Designing a minibinder against a Baetidae deoxynucleoside kinase domain protein

The target is a deoxynucleoside kinase domain-containing protein from Baetidae.

Target sequence: MLGTLLLLSIARRGHTTVSSSLKYEIRRQKHSLISDWKPYLIYNPKKMYKSRKSEVPRPYRVSVEGNIGSGKSTFLSYFERFSEVEIYLEPLDRWRDVQGYNVLDLLYSDLTKWNLTFQHMVQLSRVNIQTSTSSKTVQMFERSVQNNRYCFGEMAYKGGLLSDVEYTIFDKWYSWVSDNTDIGLDLIVYLRSNPEKVYQRLLQRSRKEELSVSLEYLQQVHEAHEKWLLHGIPAKAPAPVLVLDANSNLDAMYRQYELNQEVILGTRKKLSN

Starting binder sequence: METLKEQLRRANRAELERAGIEATDEERDELIDAFLEKVEEEGGISLDYIIAPAYDGRNGKNPRAAKLVKAYLRVEAEQ

Predicted structure:
């Protein structure tokens, strides 16, 4: 608001050399104020994406990222209809029974004591999934090894659940994995949602308000995804990011999936690229 | 032979008592019923619905929900 008024004031003084830059800045500020997001692809043609580590051919790999209630399950169910797609859900059972140990129960007993243990168990199981082979041409993952490092691992560290040395070790282990295994992604689909709208939907669906996730938690998860996927904090996205508007109703969401189907399935090559 | 819900009632009561969180039998049962209905509707419990209540509960938000999820995880592991 204030920056826009200042720029308009400058334009009123009749300086012709300012008009192009002023129009760009007004569009940028106007775009940032819009609450409903339109689908778009974030691709930097000058960036060298590490989508493949091995010489061995492998399927086109897609991760689906997003907050609670962003529609990851709906997205994966929609694309399960395609015979060329193999879906990989979060491996919850692998975290409930690790050779008799229930790491989720341990985590609940002491979030600080067991957080690094949990993060590394998640990392290991996601690496096993994300490096898996398939006879199908497309692999779709519910979140990713990269999400573990750059979203939930970051949240745990910034929330004081990982010490500085624990975070350092977690990061070094991730770097080794990234350098020595093929966890590369060809596309990230970001189901971008407004945490306030998600919160209201969760409240409306819940018979008891106590079972609803707090708005504060939803905002923290949202901010972590925004920083990582849109702003490159703490690191730039390792693949192109297709941002979908997850605030839409179900019919509009299906239309977004259909309109972007070729990019999502990797069946369309940009001839100009 | 104890049902899942009966096991959950016992485990949840124990968790709340250990934490010093007061709730009537009716309040506990209503929350358990709503929780189990949600789990059934969604075909299970996702990682988000395990982790989020742990974070919220650590921050003093919805502590009864956090203890219920904890009780559920323990009962499920014993199956």
């Amino acid at each position: 608001m204030l920056g826009t008024l200042l720029l308009l004031s400058i334009a009123r003084r009749g300086h012709t050399t300012v008009s192009s830059s002023l129009k760009y800045e007004i569009r940028r500020q106007k775009h940032s104020l819009i609450s409903d997001w339109k689908p778009y692809l974030i691709y930097n043609p000058k960036k060298m994406y590490k989508s493949r580590k091995s010489e061995v051919p492998r399927p086109y790999r897609v991760s689906v990222e997003g907050n609670i209630g962003s529609g990851k399950s709906t997205f994966l169910s929609y694309f399960e209809r395609f015979s060329e797609v193999e879906i990989y859900l979060e491996p919850l059972d692998r975290w409930r029974d690790v050779q008799g140990y229930n790491v989720l129960d341990l985590l609940y007993s002491d979030l600080t004591k067991w957080n690094l243990t949990f993060q590394h168990m998640v990392q290991l199981s996601r690496v096993n999934i994300q490096t898996s082979t398939s006879s199908k041409t497309v692999q779709m993952f519910e979140r990713s090894v990269q999400n573990n490092r750059y979203c939930f691992g970051e949240m745990a560290y910034k929330g004081g659940l990982l010490s500085d040395v624990e975070y350092t070790i977690f990061d070094k282990w991730y770097s080794w994995v990234s350098d020595n295994t093929d966890i590369g992604l060809d596309l990230i689909v970001y189901l971008r949602s407004n945490p306030e709208k998600v919160y209201q939907r969760l409240l409306q669906r819940s018979r008891k308000e106590e079972l609803s996730v707090s708005l504060e938690y939803l905002q923290q998860v949202h901010e972590a995804h925004e920083k990582w996927l849109l702003h490159g904090i703490p690191a730039k996205a390792p693949a192109p990011v297709l941002v979908l508007d997850a605030n839409s109703n179900l019919d509009a969401m299906y239309r977004q999936y259909e309109l972007n189907q070729e990019v999502i399935l990797g069946t369309r090559k940009k001839l100009s690229n | 032979m104890e049902t899942l819900k009966e096991q959950l009632r016992r485990a949840n009561r124990a968790e709340l008592e250990r934490a010093g969180i007061e709730a009537t039998d009716e309040e506990r049962d209503e929350l358990i019923d709503a929780f189990l209905e949600k789990v059934e509707e969604e075909g299970g419990i996702s990682l988000d619905y395990i982790i989020a209540p742990a974070y919220d509960g650590r921050n003093g938000k919805n502590p009864r929900a956090a203890k219920l999820v904890k009780a559920y995880l323990r009962v499920e592991a014993e199956q």

Every structure and outcome here is computed, so the verdicts reflect predicted interfaces and not measured affinities.

Q: The binder's loop residue Ile45 only grazes the target's Leu92 and Arg96. What does valine in its place do?

A: Predicted affinity is far lower than for the starting design, and no reliable pose emerges. Such light contacts do not explain so large a loss. The starting design remains the running best.

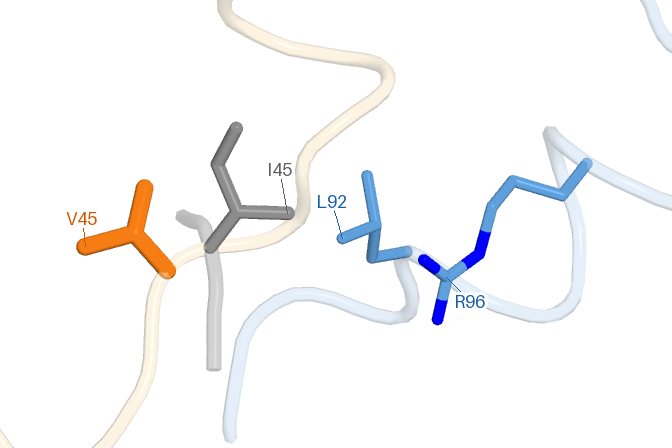
Valine in place of binder Ile45 near target Leu92 and Arg96, with the old side chain gray, the new one orange and the target's residues blue. Throughout, dashed lines are the polar contacts of just the one model drawn; the text goes by what most predictions agree on, which may be fewer bonds.

Q: In the binder's second helix, Glu30 forms a salt bridge with target Lys208, and in its third, Leu47 packs against target Glu90, Trp95 and Phe118. What about methionine in place of Glu30 and isoleucine in place of Leu47?

A: The pair comes out far behind in the prediction, with its placement uncertain. Methionine cannot form the salt bridge, and isoleucine branches closer to the backbone than leucine, so either could be responsible.

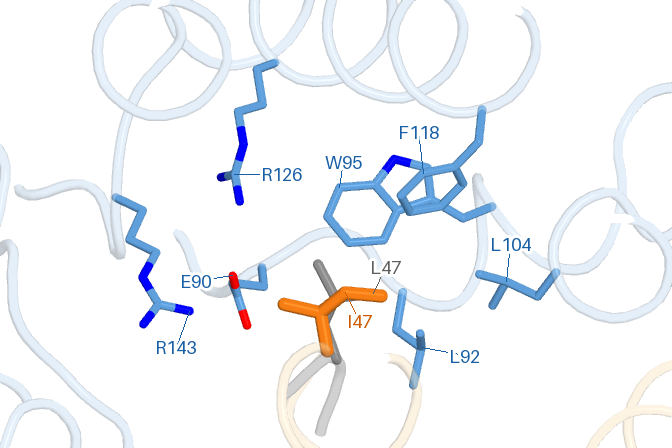
Isoleucine in place of binder Leu47, with target Glu90, Trp95 and Phe118.

Q: The binder's loop residue Lys61 pairs with target Glu216, while Leu73, in the fourth helix, rests on target Leu104 and Tyr108. How does arginine in place of Lys61 fare alongside methionine in place of Leu73?

A: Predicted affinity decreases. Arginine keeps the salt bridge and methionine keeps leucine's partners. Elsewhere, binder Ile50 gains packing on Tyr108 and binder Glu76 loses packing on target Arg96. These small shifts offer no clear cause.

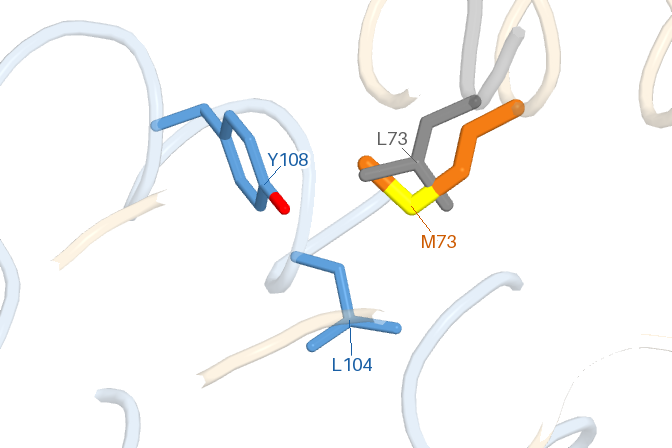
Methionine in place of binder Leu73, with target Leu104 and Tyr108.

Q: Binder Leu47 sits against the target's Glu90, Trp95 and Phe118, and Lys70, in the fourth helix, lies on target Tyr108. What follows from glycine in place of Leu47 and arginine in place of Lys70?

A: The modelled interface deteriorates sharply, leaving no trustworthy pose. Glycine removes a hydrophobic side chain and tends to loosen helices, which makes it a plausible cause, though arginine's share is unknown.

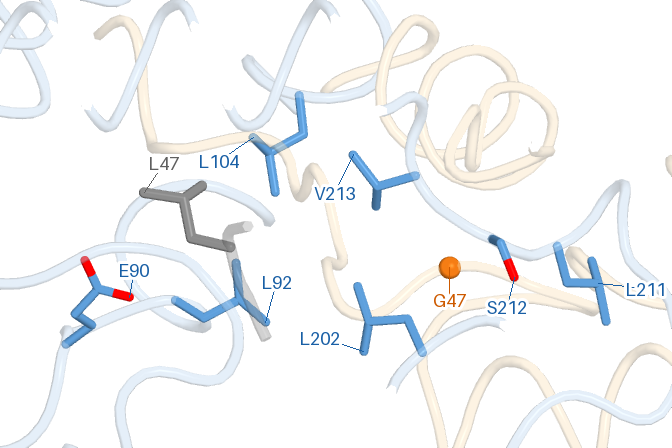
Glycine in place of binder Leu47, with target residues including Glu90, Leu92 and Leu104.

Q: Binder Leu73 covers target Leu104 and Tyr108. What happens with glutamate in place of Leu73?

A: This swap is computed to be strongly unfavorable, and the binder cannot be placed with confidence. A charged group probably pays too much for shedding water against this nonpolar patch.

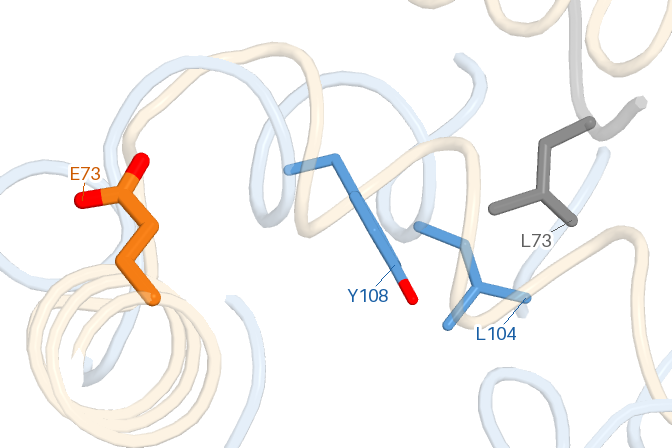
Glutamate in place of binder Leu73, with target Leu104 and Tyr108.

Q: Binder Glu30 and Arg64, the latter in the fourth helix, form salt bridges with target Lys208 and Glu210, respectively. What if a round puts leucine in place of both?

A: Predicted affinity is much lower, and the pose is in doubt. Leucine can pair with neither charge on this stretch of the target, a likely cost that cannot be divided between the swaps.

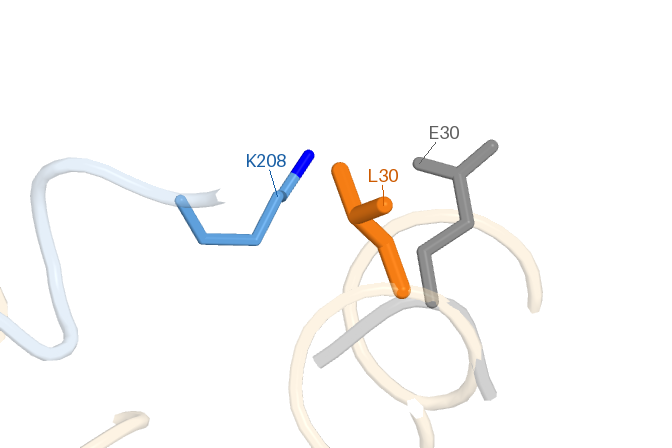
Leucine in place of binder Glu30, with target Lys208.

Q: Ala34, in the binder's second helix, tucks against target Lys208, and Arg58, in the third, lies on target Leu111 and Leu161. How about arginine in place of Ala34 and lysine in place of Arg58?

A: The design falls far behind in the prediction and has no dependable pose. Arginine may crowd and repel the target's positive Arg207 and Lys208, but the lysine could also contribute.

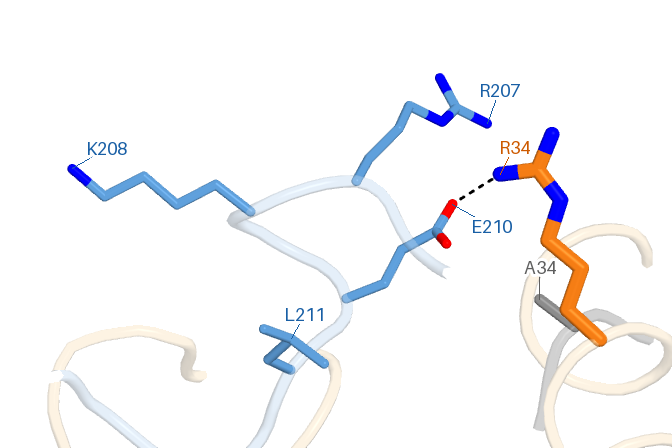
Arginine in place of binder Ala34, with target Arg207, Lys208, Glu210 and Leu211.

Q: Ala65, in the binder's fourth helix, just brushes target Glu210 and Leu211. What comes of valine in place of Ala65?

A: Predicted affinity is about the same. Valine packs against both, while binder Glu76 loses its packing on target Arg96. There seems to be room here but little to gain, and the starting design stays the running best.

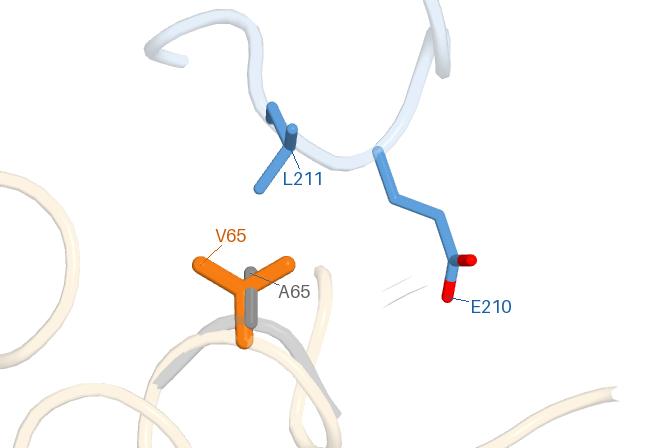
Valine in place of binder Ala65, with target Glu210 and Leu211.

Q: Binder Arg58 leans on the target's Leu111 and Leu161. What is the effect of tyrosine in place of Arg58?

A: The modelled interface improves, and this design becomes the running best. Tyrosine keeps both leucines and reaches target Thr112. Binder Lys70 gains contact with target Ser109, while binder Ala54 loses Leu111. An uncharged aromatic ring probably suits these leucines better than a charged side chain.

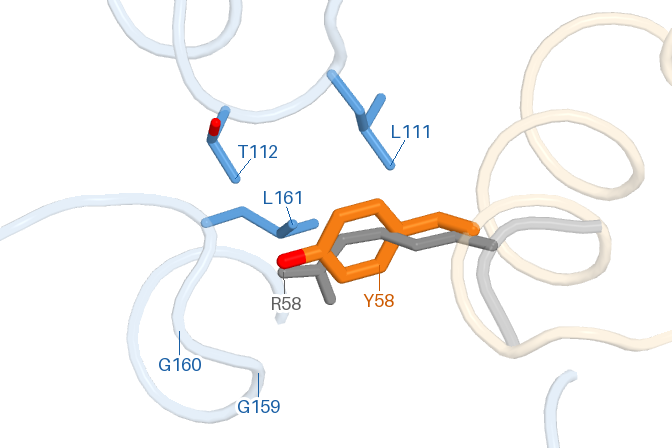
Tyrosine in place of binder Arg58, with target Leu111, Thr112 and Leu161.

Q: In the binder's third helix, Ile51 contacts target Phe118, and Pro53 makes only glancing contact with target Tyr108. How do leucine in place of Ile51 and lysine in place of Pro53 perform?

A: Predicted affinity increases, and both swaps join Tyr58 in the running best. Leucine stays on Phe118. Lysine packs against target Tyr108 and Leu211 and hydrogen bonds to the backbone of target Glu210 and Ser212. Nearby, binder Tyr49 gains a hydrogen bond to Leu211's backbone and leaves target Ile68, while binder Lys38 and Asp56 lose bonds to the target's backbone. Lysine's reach may help, as may removing proline from a helix, but neither swap is tested alone.

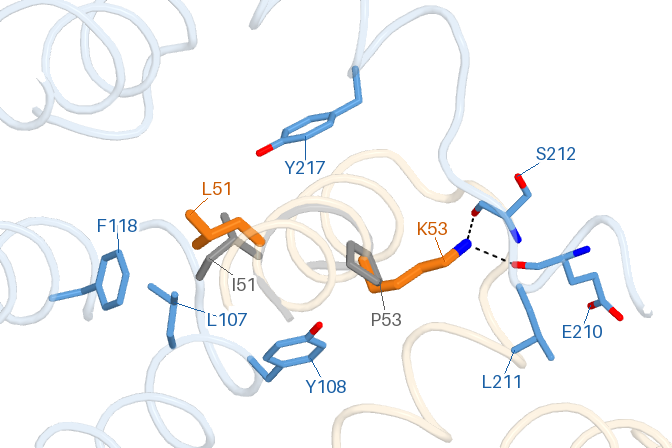
Leucine in place of binder Ile51 and lysine in place of Pro53, with target Tyr108, Phe118, Glu210, Leu211 and Ser212.

Q: Ala54, in the binder's third helix, packs on target Tyr108 and hydrogen bonds to it through its own backbone. What does glycine in place of Ala54 bring?

A: Predicted affinity drops steeply from the running best, with no convincing pose. Glycine could still make the backbone bond, so the lost methyl group or a floppier helix is the likelier cause.

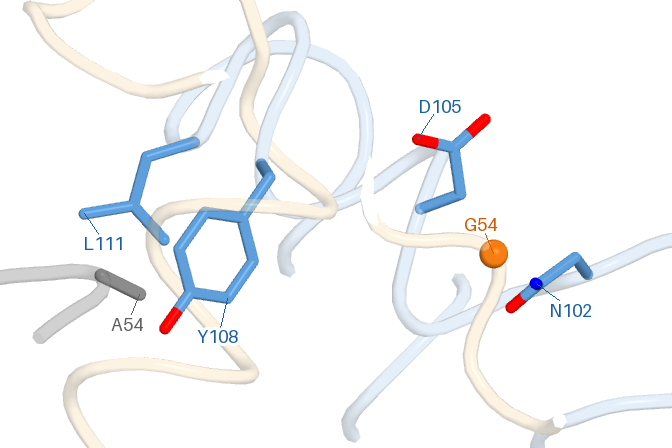
Glycine in place of binder Ala54, with target Tyr108 and Leu111.

Q: Glu76, in the binder's fourth helix, packs against target Arg96 and forms a salt bridge with it. What results from lysine in place of Glu76?

A: The design comes out about level in the prediction and is not carried forward. Lysine still lies against Arg96, and binder Ala77 picks up target Asn102. The lost salt bridge apparently contributes little.

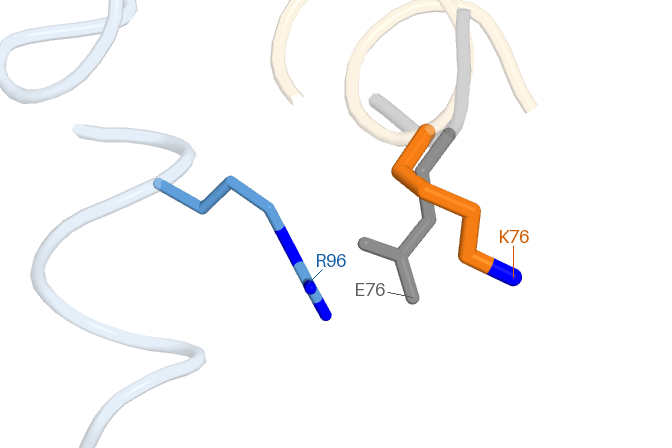
Lysine in place of binder Glu76, with target Arg96.

Q: The binder's loop residue Asn62 touches target Glu210. How does glutamine in place of Asn62 compare?

A: It is computed to be unfavorable. Glutamine still touches Glu210, but binder Lys70 loses a salt bridge with target Asp105. Binder Glu15 also moves away from Asp105's like charge, and binder Tyr58 gains packing on target Thr112. The longer side chain may shift the binder, though these mixed changes do not settle the cause.

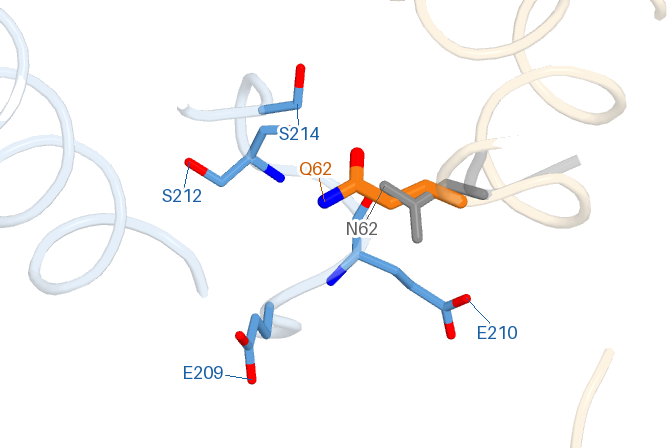
Glutamine in place of binder Asn62, with target Glu209, Glu210, Ser212 and Ser214.

Q: In the running best, binder Leu73 packs on target Leu104 and Tyr108, and its backbone hydrogen bonds to target Asn102. What about tryptophan in place of Leu73?

A: Predicted affinity is far lower, and the binder's position becomes uncertain. Tryptophan is hydrophobic but probably too bulky for this space.

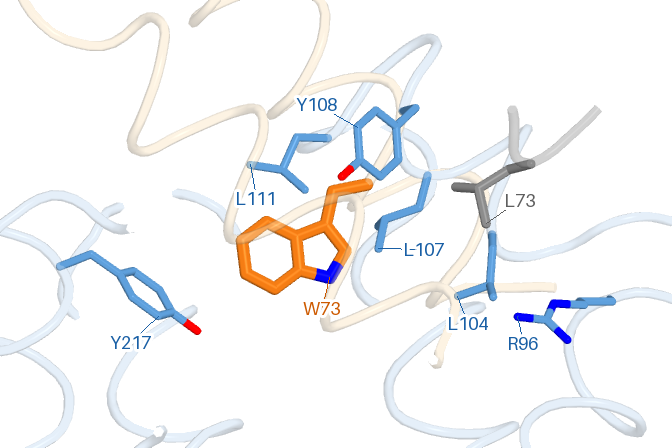
Tryptophan in place of binder Leu73, with target Arg96, Leu104 and Tyr108.

Q: Ile50, in the binder's third helix, packs on target Leu92, Leu104 and Tyr108, with a backbone hydrogen bond to that tyrosine. Leu73 shares Leu104 and Tyr108. What happens with lysine in place of Ile50 and glutamine in place of Leu73?

A: The modelled interface deteriorates greatly and yields no reliable pose. Both swaps bring polar groups to the same greasy patch, and either might be enough to disrupt it.

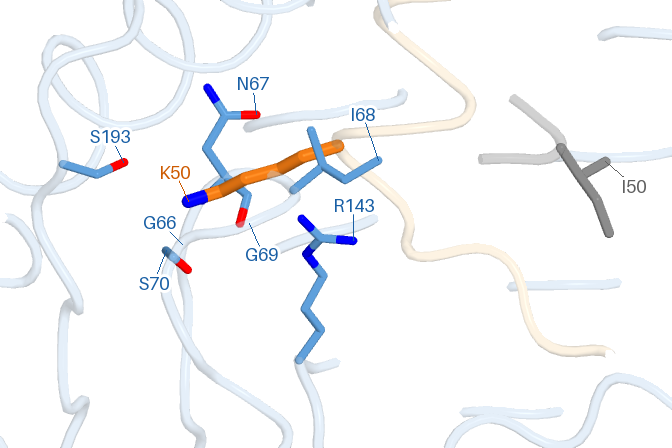
Lysine in place of binder Ile50, with target residues including Asn67, Ile68 and Arg143.

Q: Binder Leu73 lies against target Leu104 and Tyr108. What does alanine in place of Leu73 do?

A: It comes out far behind in the prediction, without a credible pose. Alanine probably leaves a gap. Together with the other variants here, this suggests the site needs both leucine's size and its nonpolar character.

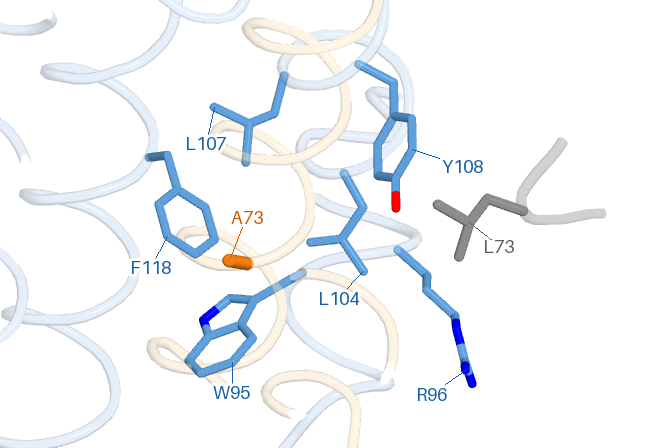
Alanine in place of binder Leu73, with target Leu104, Leu107 and Tyr108.

The best design overall carries leucine in place of Ile51, lysine in place of Pro53 and tyrosine in place of Arg58. Its predicted affinity is far higher than the starting design's, and its interface is modelled with confidence.

Final binder sequence: METLKEQLRRANRAELERAGIEATDEERDELIDAFLEKVEEEGGISLDYILAKAYDGYNGKNPRAAKLVKAYLRVEAEQ

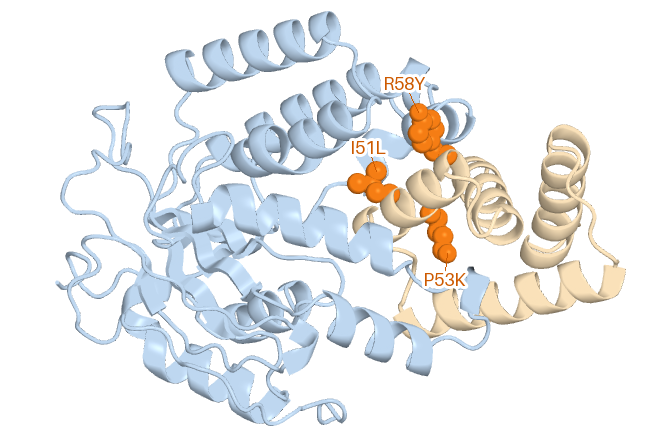
The final complex, with the target pale blue, the binder pale orange and the side chains that differ from the start as orange spheres.

The predictions favor a binder that covers the target's Leu104 and Tyr108 with well-fitted nonpolar side chains: leucine at 73 and alanine at 54, supported by Ile50. They favor tyrosine at 58 against target Leu111 and Leu161. They also favor, as a pair, leucine at 51 on target Phe118 and lysine at 53 reaching the backbone of target Glu210 and Ser212.

In the model, binder Leu47 sits against target Trp95 and Phe118, and binder Asp48 pairs with target Lys72 and Arg143. Binder Glu30 and Glu37 meet target Lys208 and Arg207, with the small Ala34 between them. None of these binder positions is changed alone, so their individual importance is less certain.

The predictions argue against charged, very small or bulky residues at binder position 73, glycine at 54, valine at 45 and glutamine at 62. Valine at 65 and lysine at 76 are tolerated but bring no predicted gain.